Target, a bacterial DUF5615 domain-containing protein: MQIRLLLDEDVHATLAQALCKRGFDAVHIQEIHRKGYSDREQLEFAVTQGRCLLSFNVRDFVILHNEFVARTQEHCGVLVSPQLPIGETLRRVLVVLNTRTAEQLQNQLQFL

Starting nanobody, numbered sequentially along the chain: QVQLVESGGGMVQPGGSLRLSCAASGFGFSDYWMSWVRRAPGKGPEWVSDINYDGSFIYYADSVKGRFTISRDNAKNTLYLQMNSLKPEDTALYYCVKEDYGEDRLTESWGQGTQVTVSS

Predicted starting complex, target first:
């Protein structure tokens, strides 16, 4: 199945629109008024929506992913990267969207 | 001043081929991503393909994958789209687009477009 994305609040606000223009299903946290929730709450929300979470907060989401694994708690995938310019972020996300499936990202943390 | 001038459109039968060109001027062509975007009658724009500054990364929409090939010639400041196995649903105005990526912002410069019509 095609990957559906939830972009964390530290990701470029306009990236969701760039992905949607290209026919992908991406939503930014600001668009759904969830700014200010914890990283755990955002990942849990992403799971309820069947969305892979993309974040620039590498450290916190690596820790959180490891906690999910330790507790056998499922998620729909986490993509992390240090801060990148929007163009390079778009390039890397498009590579993932064109080469990977939602099933391949299930319960995985991957660097962008 | 940024100028993007598309050419190579026309009328073809289904299964035919066309090669679009976009002559670029007024900016450092090799420093920017370029895109082909199409607008079918009564529809919004569809990003057909992207190519980065040296061609090392290329993206195609699923609707054209395997049939269209984007390329660029940085020495001639020209963007190309080779369109094979054309279908009636490929009928659209095709635009050359310069993608201008700021740190936290994405803006575009558009050409005037070239018409492609696929009908029997």
């Amino acid at each position: 199945m095609q990957i559906r994305l939830l972009l964390d609040e530290d990701v470029h606000a306009t990236l969701a629109q760039a992905l949607c223009k290209r026919g992908f299903d991406a939503v930014h946290i600001q668009e759904i008024h969830r700014k200010g929730y914890s990283d755990r709450e955002q990942l849990e929300f992403a799971v309820t929506q069947g969305r892979c979470l993309l974040s620039f907060n590498v450290r916190d989401f690596v820790i959180l992913h490891n906690e999910f694994v330790a507790r056998t708690q499922e998620h729909c995938g986490v993509l992390v990267s240090p801060q990148l310019p929007i163009g390079e972020t778009l390039r890397r996300v498009l590579v993932v969207l064109n080469t990977r499936t939602a099933e391949q990202l299930q319960n995985q943390l991957q660097f962008l | 001043q940024v100028q993007l001038v598309e050419s190579g459109g026309g009328m073809v039968q289904p299964g035919g081929s066309l090669r679009l060109s976009c002559a670029a001027s007024g900016f450092g062509f090799s420093d920017y991503w370029m895109s082909w975007v199409r607008r079918a009658p009564g529809k919004g724009p569809e990003w057909v393909s992207d190519i980065n500054y040296d061609g090392s990364f290329i993206y195609y929409a699923d609707s054209v994958k395997g049939r269209f090939t984007i390329s660029r010639d940085n020495a001639k400041n020209t963007l190309y789209l080779q369109m094979n196995s054309l279908k009636p649903e490929d009928t659209a105005l095709y635009y050359c687009v310069k993608e201008d990526y700021g740190e936290d912002r994405l803006t575009e410069s558009w050409g005037q477009g070239t018409q492609v019509t696929v009908s029997s």

All structures and outcomes below were computed, not measured.

## Round 1: I58T and Y101F

The I58T/Y101F mutant was predicted to bind far more tightly than the starting nanobody, and became the reference. In CDR3, Y101 had packed against target G87, whereas F101 also reached L90. Removing the hydroxyl plausibly suited this nonpolar patch. Binder position 58 made no stable contact either way, but its contribution was not isolated.

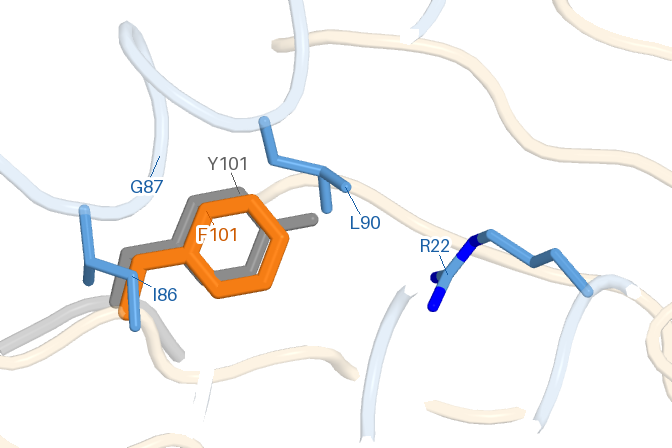
Y101F beside target I86, G87 and L90, with the old side chain gray, the new one orange and target residues blue. Only one of the repeated predictions is pictured each time, with dashes for its possible hydrogen bonds; the description keeps to bonds found in a majority of the models.

## Round 2: F101E and E103V

With F101E and E103V applied, predicted binding fell far below the reference. E101 kept target G87 but lost L90, and V103 lost a backbone hydrogen bond to target H12. A carboxylate probably fitted the nonpolar patch poorly, though either edit could have contributed.

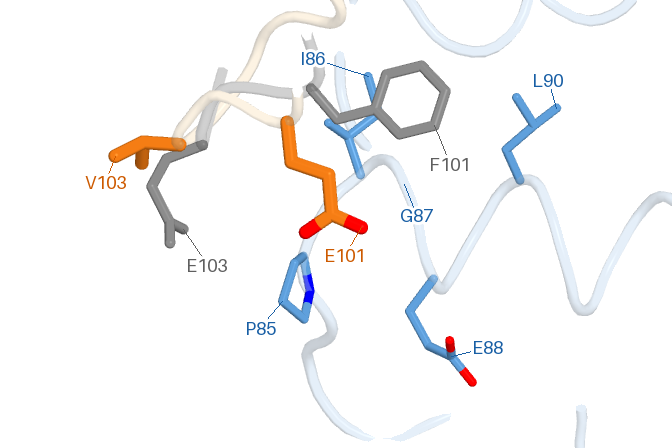
F101E and E103V with target I86, G87, E88 and L90.

## Round 3: Y59Q and L106D

Y59Q and L106D left modelled binding about the same, and the reference was kept. Q59 traded tyrosine's contacts with target R22, F24, L94 and N98 for a hydrogen bond to N98, while D106 lost target A18 and I86. The pose shifted, adding possibly compensating contacts from binder W33 to target G87 and binder F101 to target T14.

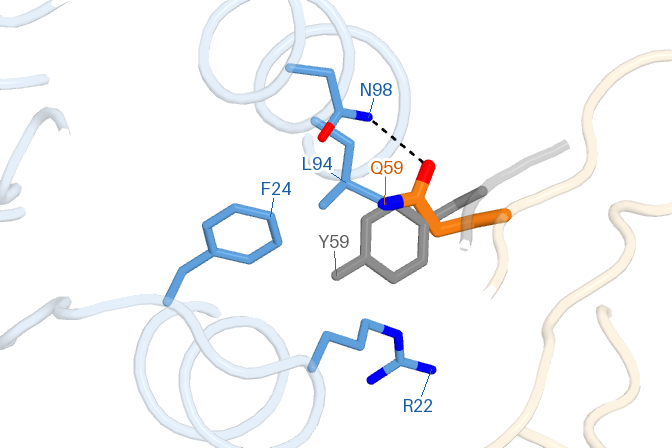
Y59Q with target R22, F24, L94 and N98.

## Round 4: E99D and F101Y

Per the model, E99D with F101Y severely impaired recognition of the target. No reliable pose emerged. Binder E99 had formed a salt bridge with target R22, which the shorter aspartate might not reach. Since the starting nanobody had docked with Y101, E99D was the likelier cause of the lost pose.

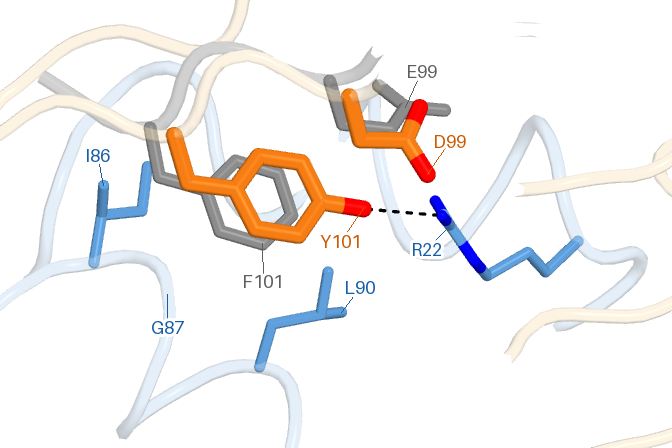
E99D and F101Y with target R22, I86, G87 and L90.

## Round 5: W33Q and L106K

Against the reference, W33Q with L106K lost heavily on predicted binding. The variant could not be placed with confidence. Binder W33 had rested against target L90 and R91, and binder L106 against target A18 and I86. Polar replacements presumably covered these helical surfaces poorly.

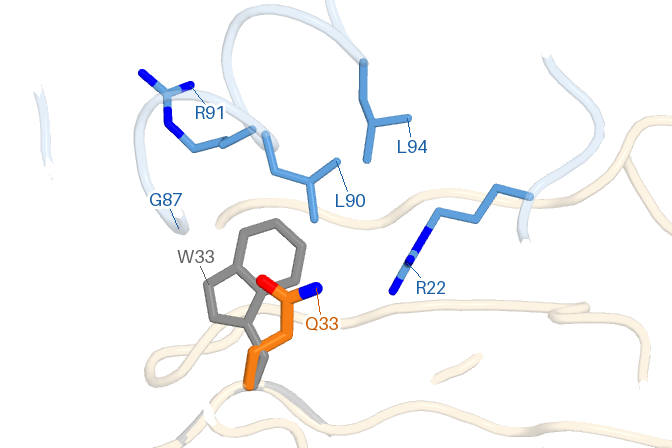
W33Q overlaid on the reference pose, near target L90, R91 and L94.

## Round 6: D50K and E108D

The D50K/E108D mutant was expected to bind far less tightly than the reference, and its pose was uncertain. Binder D50 and E108 had formed salt bridges with target R22 and K21, respectively. Lysine likely repelled R22, while the shorter aspartate may have fallen short of K21.

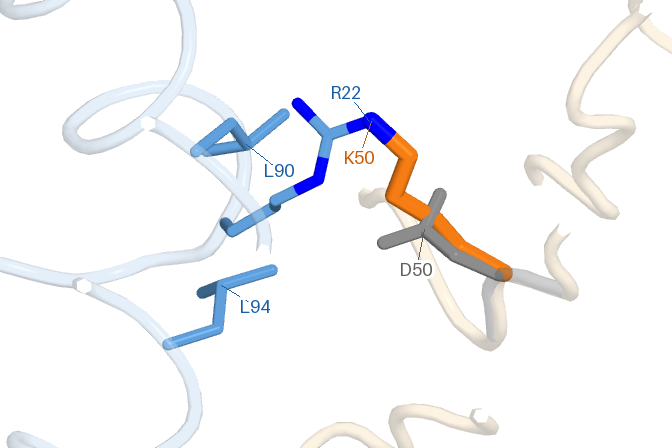
D50K overlaid on the reference pose, near target R22, L90 and L94.

## Round 7: G102K and L106I

With G102K and L106I applied, predicted binding was enhanced, and this variant became the reference. I106 kept target I86 but gave up A18, and K102 made no stable contact where glycine had grazed I86. Binder W33 gained packing against target L94, so the benefit may have been indirect; contacts at the edited positions did not explain it.

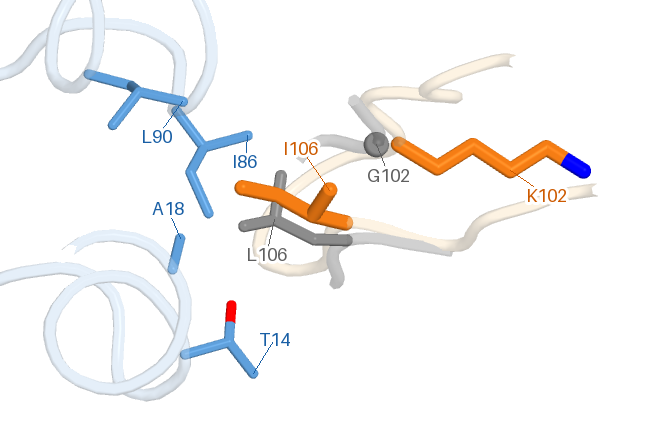
G102K and L106I with target T14, A18, I86 and L90.

## Round 8: F57W and F101D

F57W and F101D made computed binding weaker. W57 preserved phenylalanine's contacts with target R91, L94 and V95. D101, however, kept only G87 of the target I86/G87/L90 patch, and binder W33 lost target L94. Reduced nonpolar packing was a plausible cause.

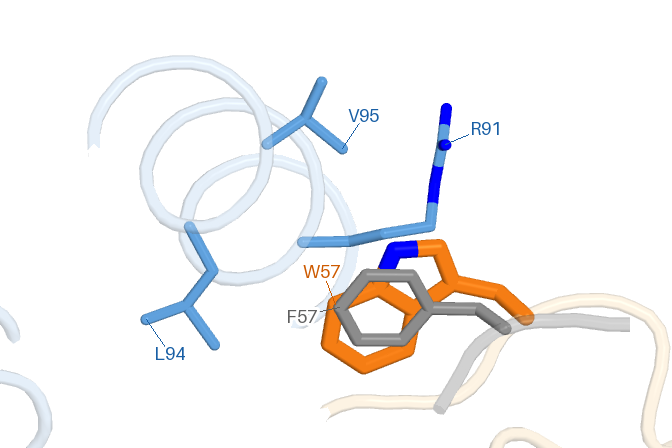
F57W with target R91, L94 and V95.

## Round 9: F57M and E99W

Per the model, F57M with E99W greatly impaired recognition. The nanobody adopted a different pose, with M57 against target T14 instead of R91, L94 and V95, and W99 against target P85, G87 and E88. Tryptophan could not reproduce the salt bridge to target R22, which probably helped orient the binder.

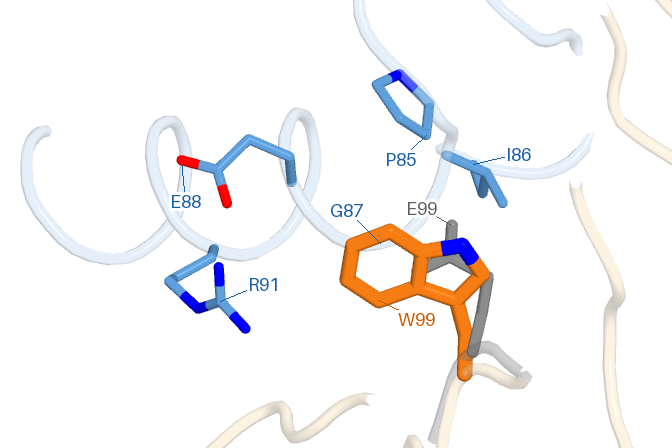
E99W near target P85, G87 and E88, with the reference overlaid on the new pose.

## Round 10: D50N and Y59E

D50N with Y59E trailed the reference by a wide margin in predicted binding, and gave no dependable pose. N50 lacked the charge that had paired with target R22, and E59 lacked the ring that had lain against target R22, F24, L94 and N98. Their effects could not be separated.

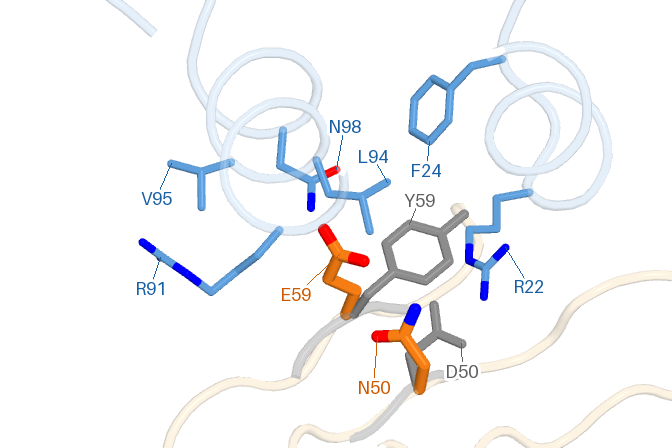
D50N and Y59E overlaid on the reference pose, near target R22, F24, L94 and N98.

## Round 11: F57Y and R105Y

The F57Y/R105Y mutant was predicted to bind less tightly than the reference. Y57 retained target R91 and V95 but lost L94, and binder F101 lost target I86. Binder position 105 still only brushed target T14 and I86. The added hydroxyl at 57 may have disturbed packing along the helix.

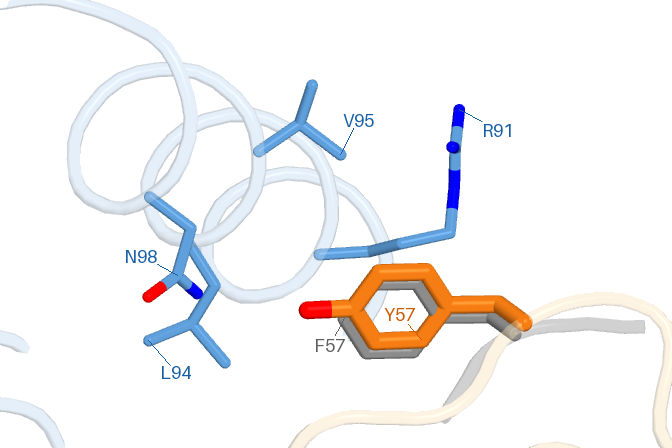
F57Y with target R91, L94, V95 and N98.

## Round 12: Y59I and F101Y

With Y59I and F101Y applied, modelled binding was reduced. I59 lost target L94 and R22, including the hydrogen bond to the R22 backbone, while Y101 kept phenylalanine's contacts. Binder W33 and W47 also lost some packing, which new contacts between binder Y53 and target R91 apparently did not offset.

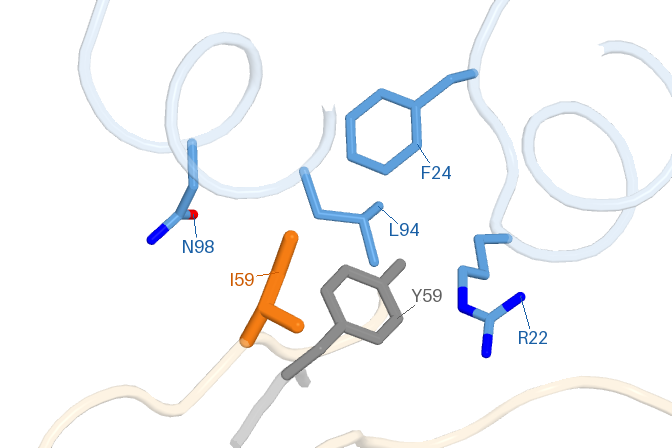
Y59I with target R22, F24, L94 and N98.

## Round 13: R105N and I106L

R105N and I106L made predicted binding weaker. L106 regained target A18 alongside I86, and N105 lost only a marginal contact with target I86. The contacts did not explain the decline, although it agreed with round 7 in hinting at a preference for isoleucine over leucine.

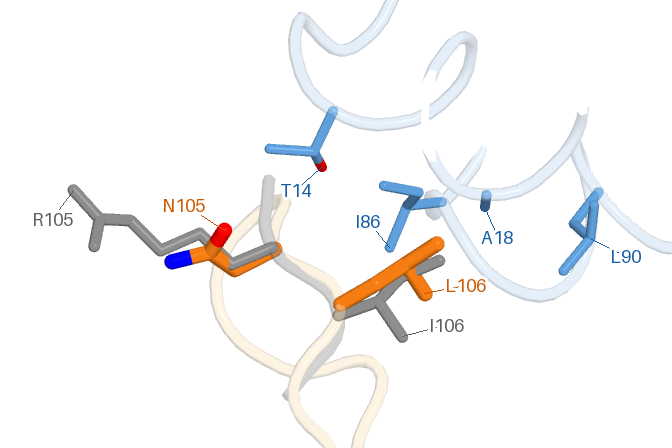
R105N and I106L with target T14, A18, I86 and L90.

## Round 14: D50Y and R105V

In the model, D50Y with R105V sharply impaired recognition. Y50 lay against target R22 without a salt bridge, while V105 stayed peripheral. The pose shifted, drawing binder F57 off target R91 and L94 and onto N98. Packing alone seemed a poor substitute for charge pairing with R22.

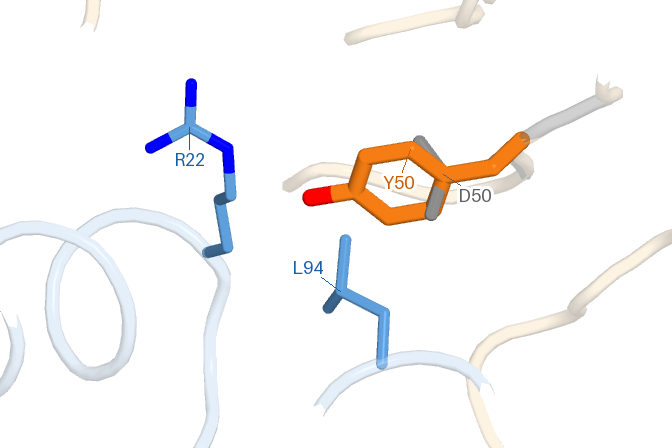
D50Y near target R22 and L94, with the reference overlaid on the new pose.

## Round 15: F101V and E103R

Against the reference, F101V with E103R lost badly on computed binding. V101 reached target G87 but not I86 or L90, and binder W33 lost target L94. Valine was probably too small to span the patch, although the charge reversal at peripheral binder position 103 may also have mattered.

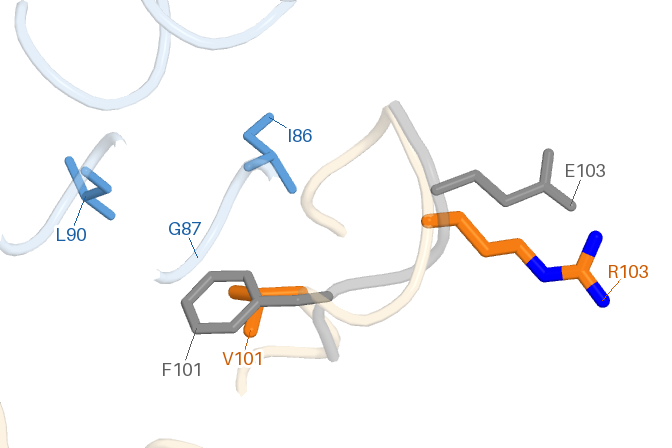
F101V and E103R with target I86, G87 and L90.

## Round 16: W33V and F101S

The W33V/F101S mutant was expected to bind much more weakly than the reference. V33 kept none of tryptophan's packing against target L90, R91 and L94, and S101 only skimmed target I86 and G87. Removing both aromatic side chains likely left much of this helix uncovered.

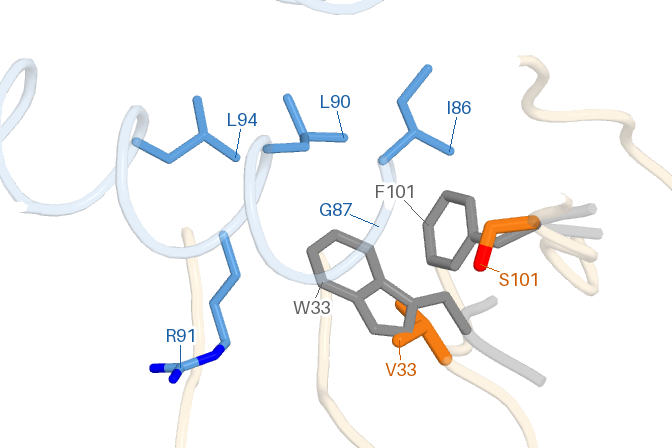
W33V and F101S with target I86, G87, L90, R91 and L94.

## Round 17: Y59M and D104L

With Y59M and D104L applied, predicted binding declined. M59 held target L94 and N98 but lost R22 and F24. L104 gave up aspartate's hydrogen bond and packing with target H12, and its backbone hydrogen bond to target T14. Lost polar contacts at either position could account for the result.

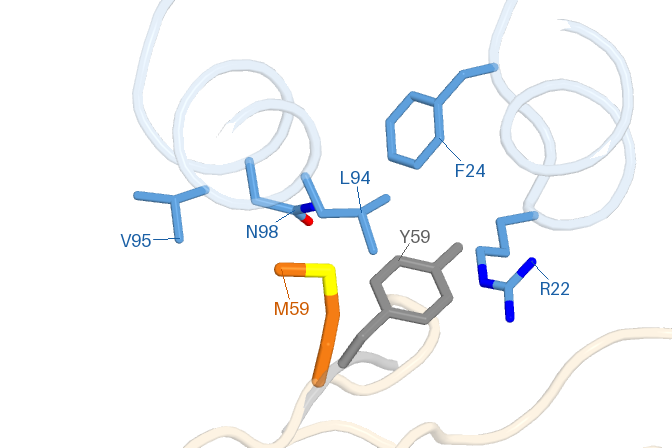
Y59M with target R22, F24, L94 and N98.

## Round 18: W33R and E108D

W33R and E108D made modelled binding far weaker, leaving no trustworthy pose. Arginine would put positive charge near target R91 in place of a broad ring, and D108 may have broken the salt bridge to target K21. As in round 6, the effect of E108D was not isolated.

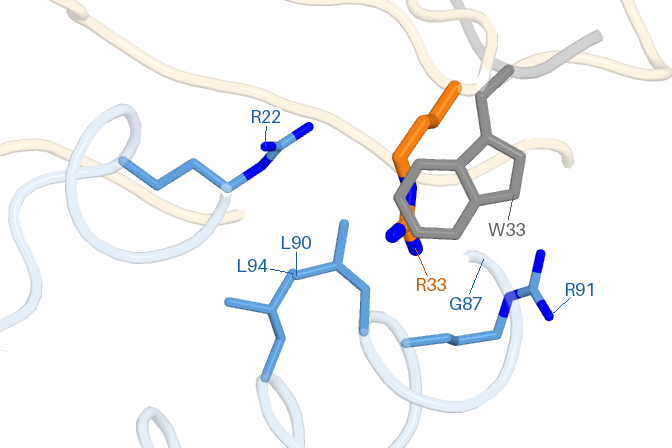
W33R overlaid on the reference pose, near target R22, L90, R91 and L94.

## Round 19: F57E and I106Y

Per the model, F57E with I106Y strongly impaired recognition. E57 lost all packing against target R91, L94 and V95, and binder Y59 lost its packing against target R22 and F24. Y106 left target I86 for T14, A18 and K21, but its new packing and hydrogen bonds apparently could not compensate.

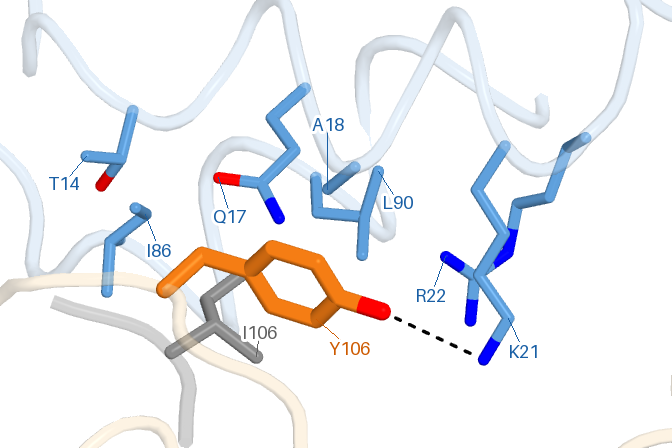
I106Y with target T14, A18, K21 and I86.

## Final design and target preferences

The best design came from round 7. It carried I58T, Y101F, G102K and L106I, and was predicted to bind far better than the start, with a confidently modelled interface.

Final sequence: QVQLVESGGGMVQPGGSLRLSCAASGFGFSDYWMSWVRRAPGKGPEWVSDINYDGSFTYYADSVKGRFTISRDNAKNTLYLQMNSLKPEDTALYYCVKEDFKEDRITESWGQGTQVTVSS

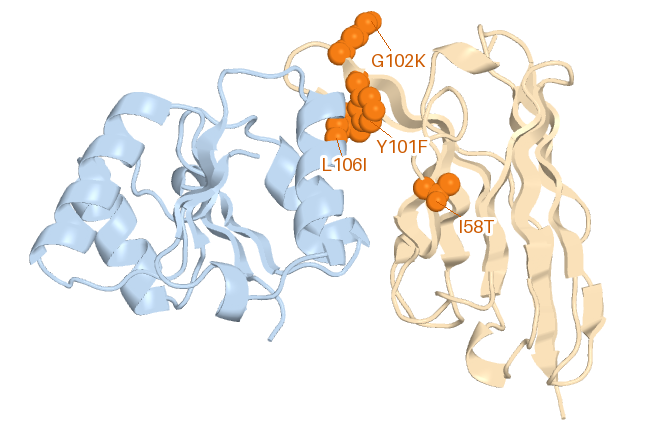
The final complex, with the target pale blue, the binder pale orange and side chains that differ from the start as orange spheres.

The predictions favored nonpolar, mostly aromatic cover for the target helix spanning I86 to V95. Binder F101 covered target I86, G87 and L90; W33 covered L90, R91 and L94; F57 covered R91, L94 and V95; and I106 added packing against I86.

They also favored acidic partners for the target's basic pair: binder D50 and E99 for R22, and E108 for K21, with framework W47 lying against both. Binder Y59 and D104 supplied hydrogen bonds to the target R22 backbone and to H12 and T14, respectively, although Y59Q was tolerated alongside L106D.

Because edits came in pairs, single-position preferences remained inferences. On that basis, the predictions argued against small or charged residues at binder positions 33 and 101, replacing F57, and neutralizing, reversing or shortening the acidic side chains facing target K21 and R22.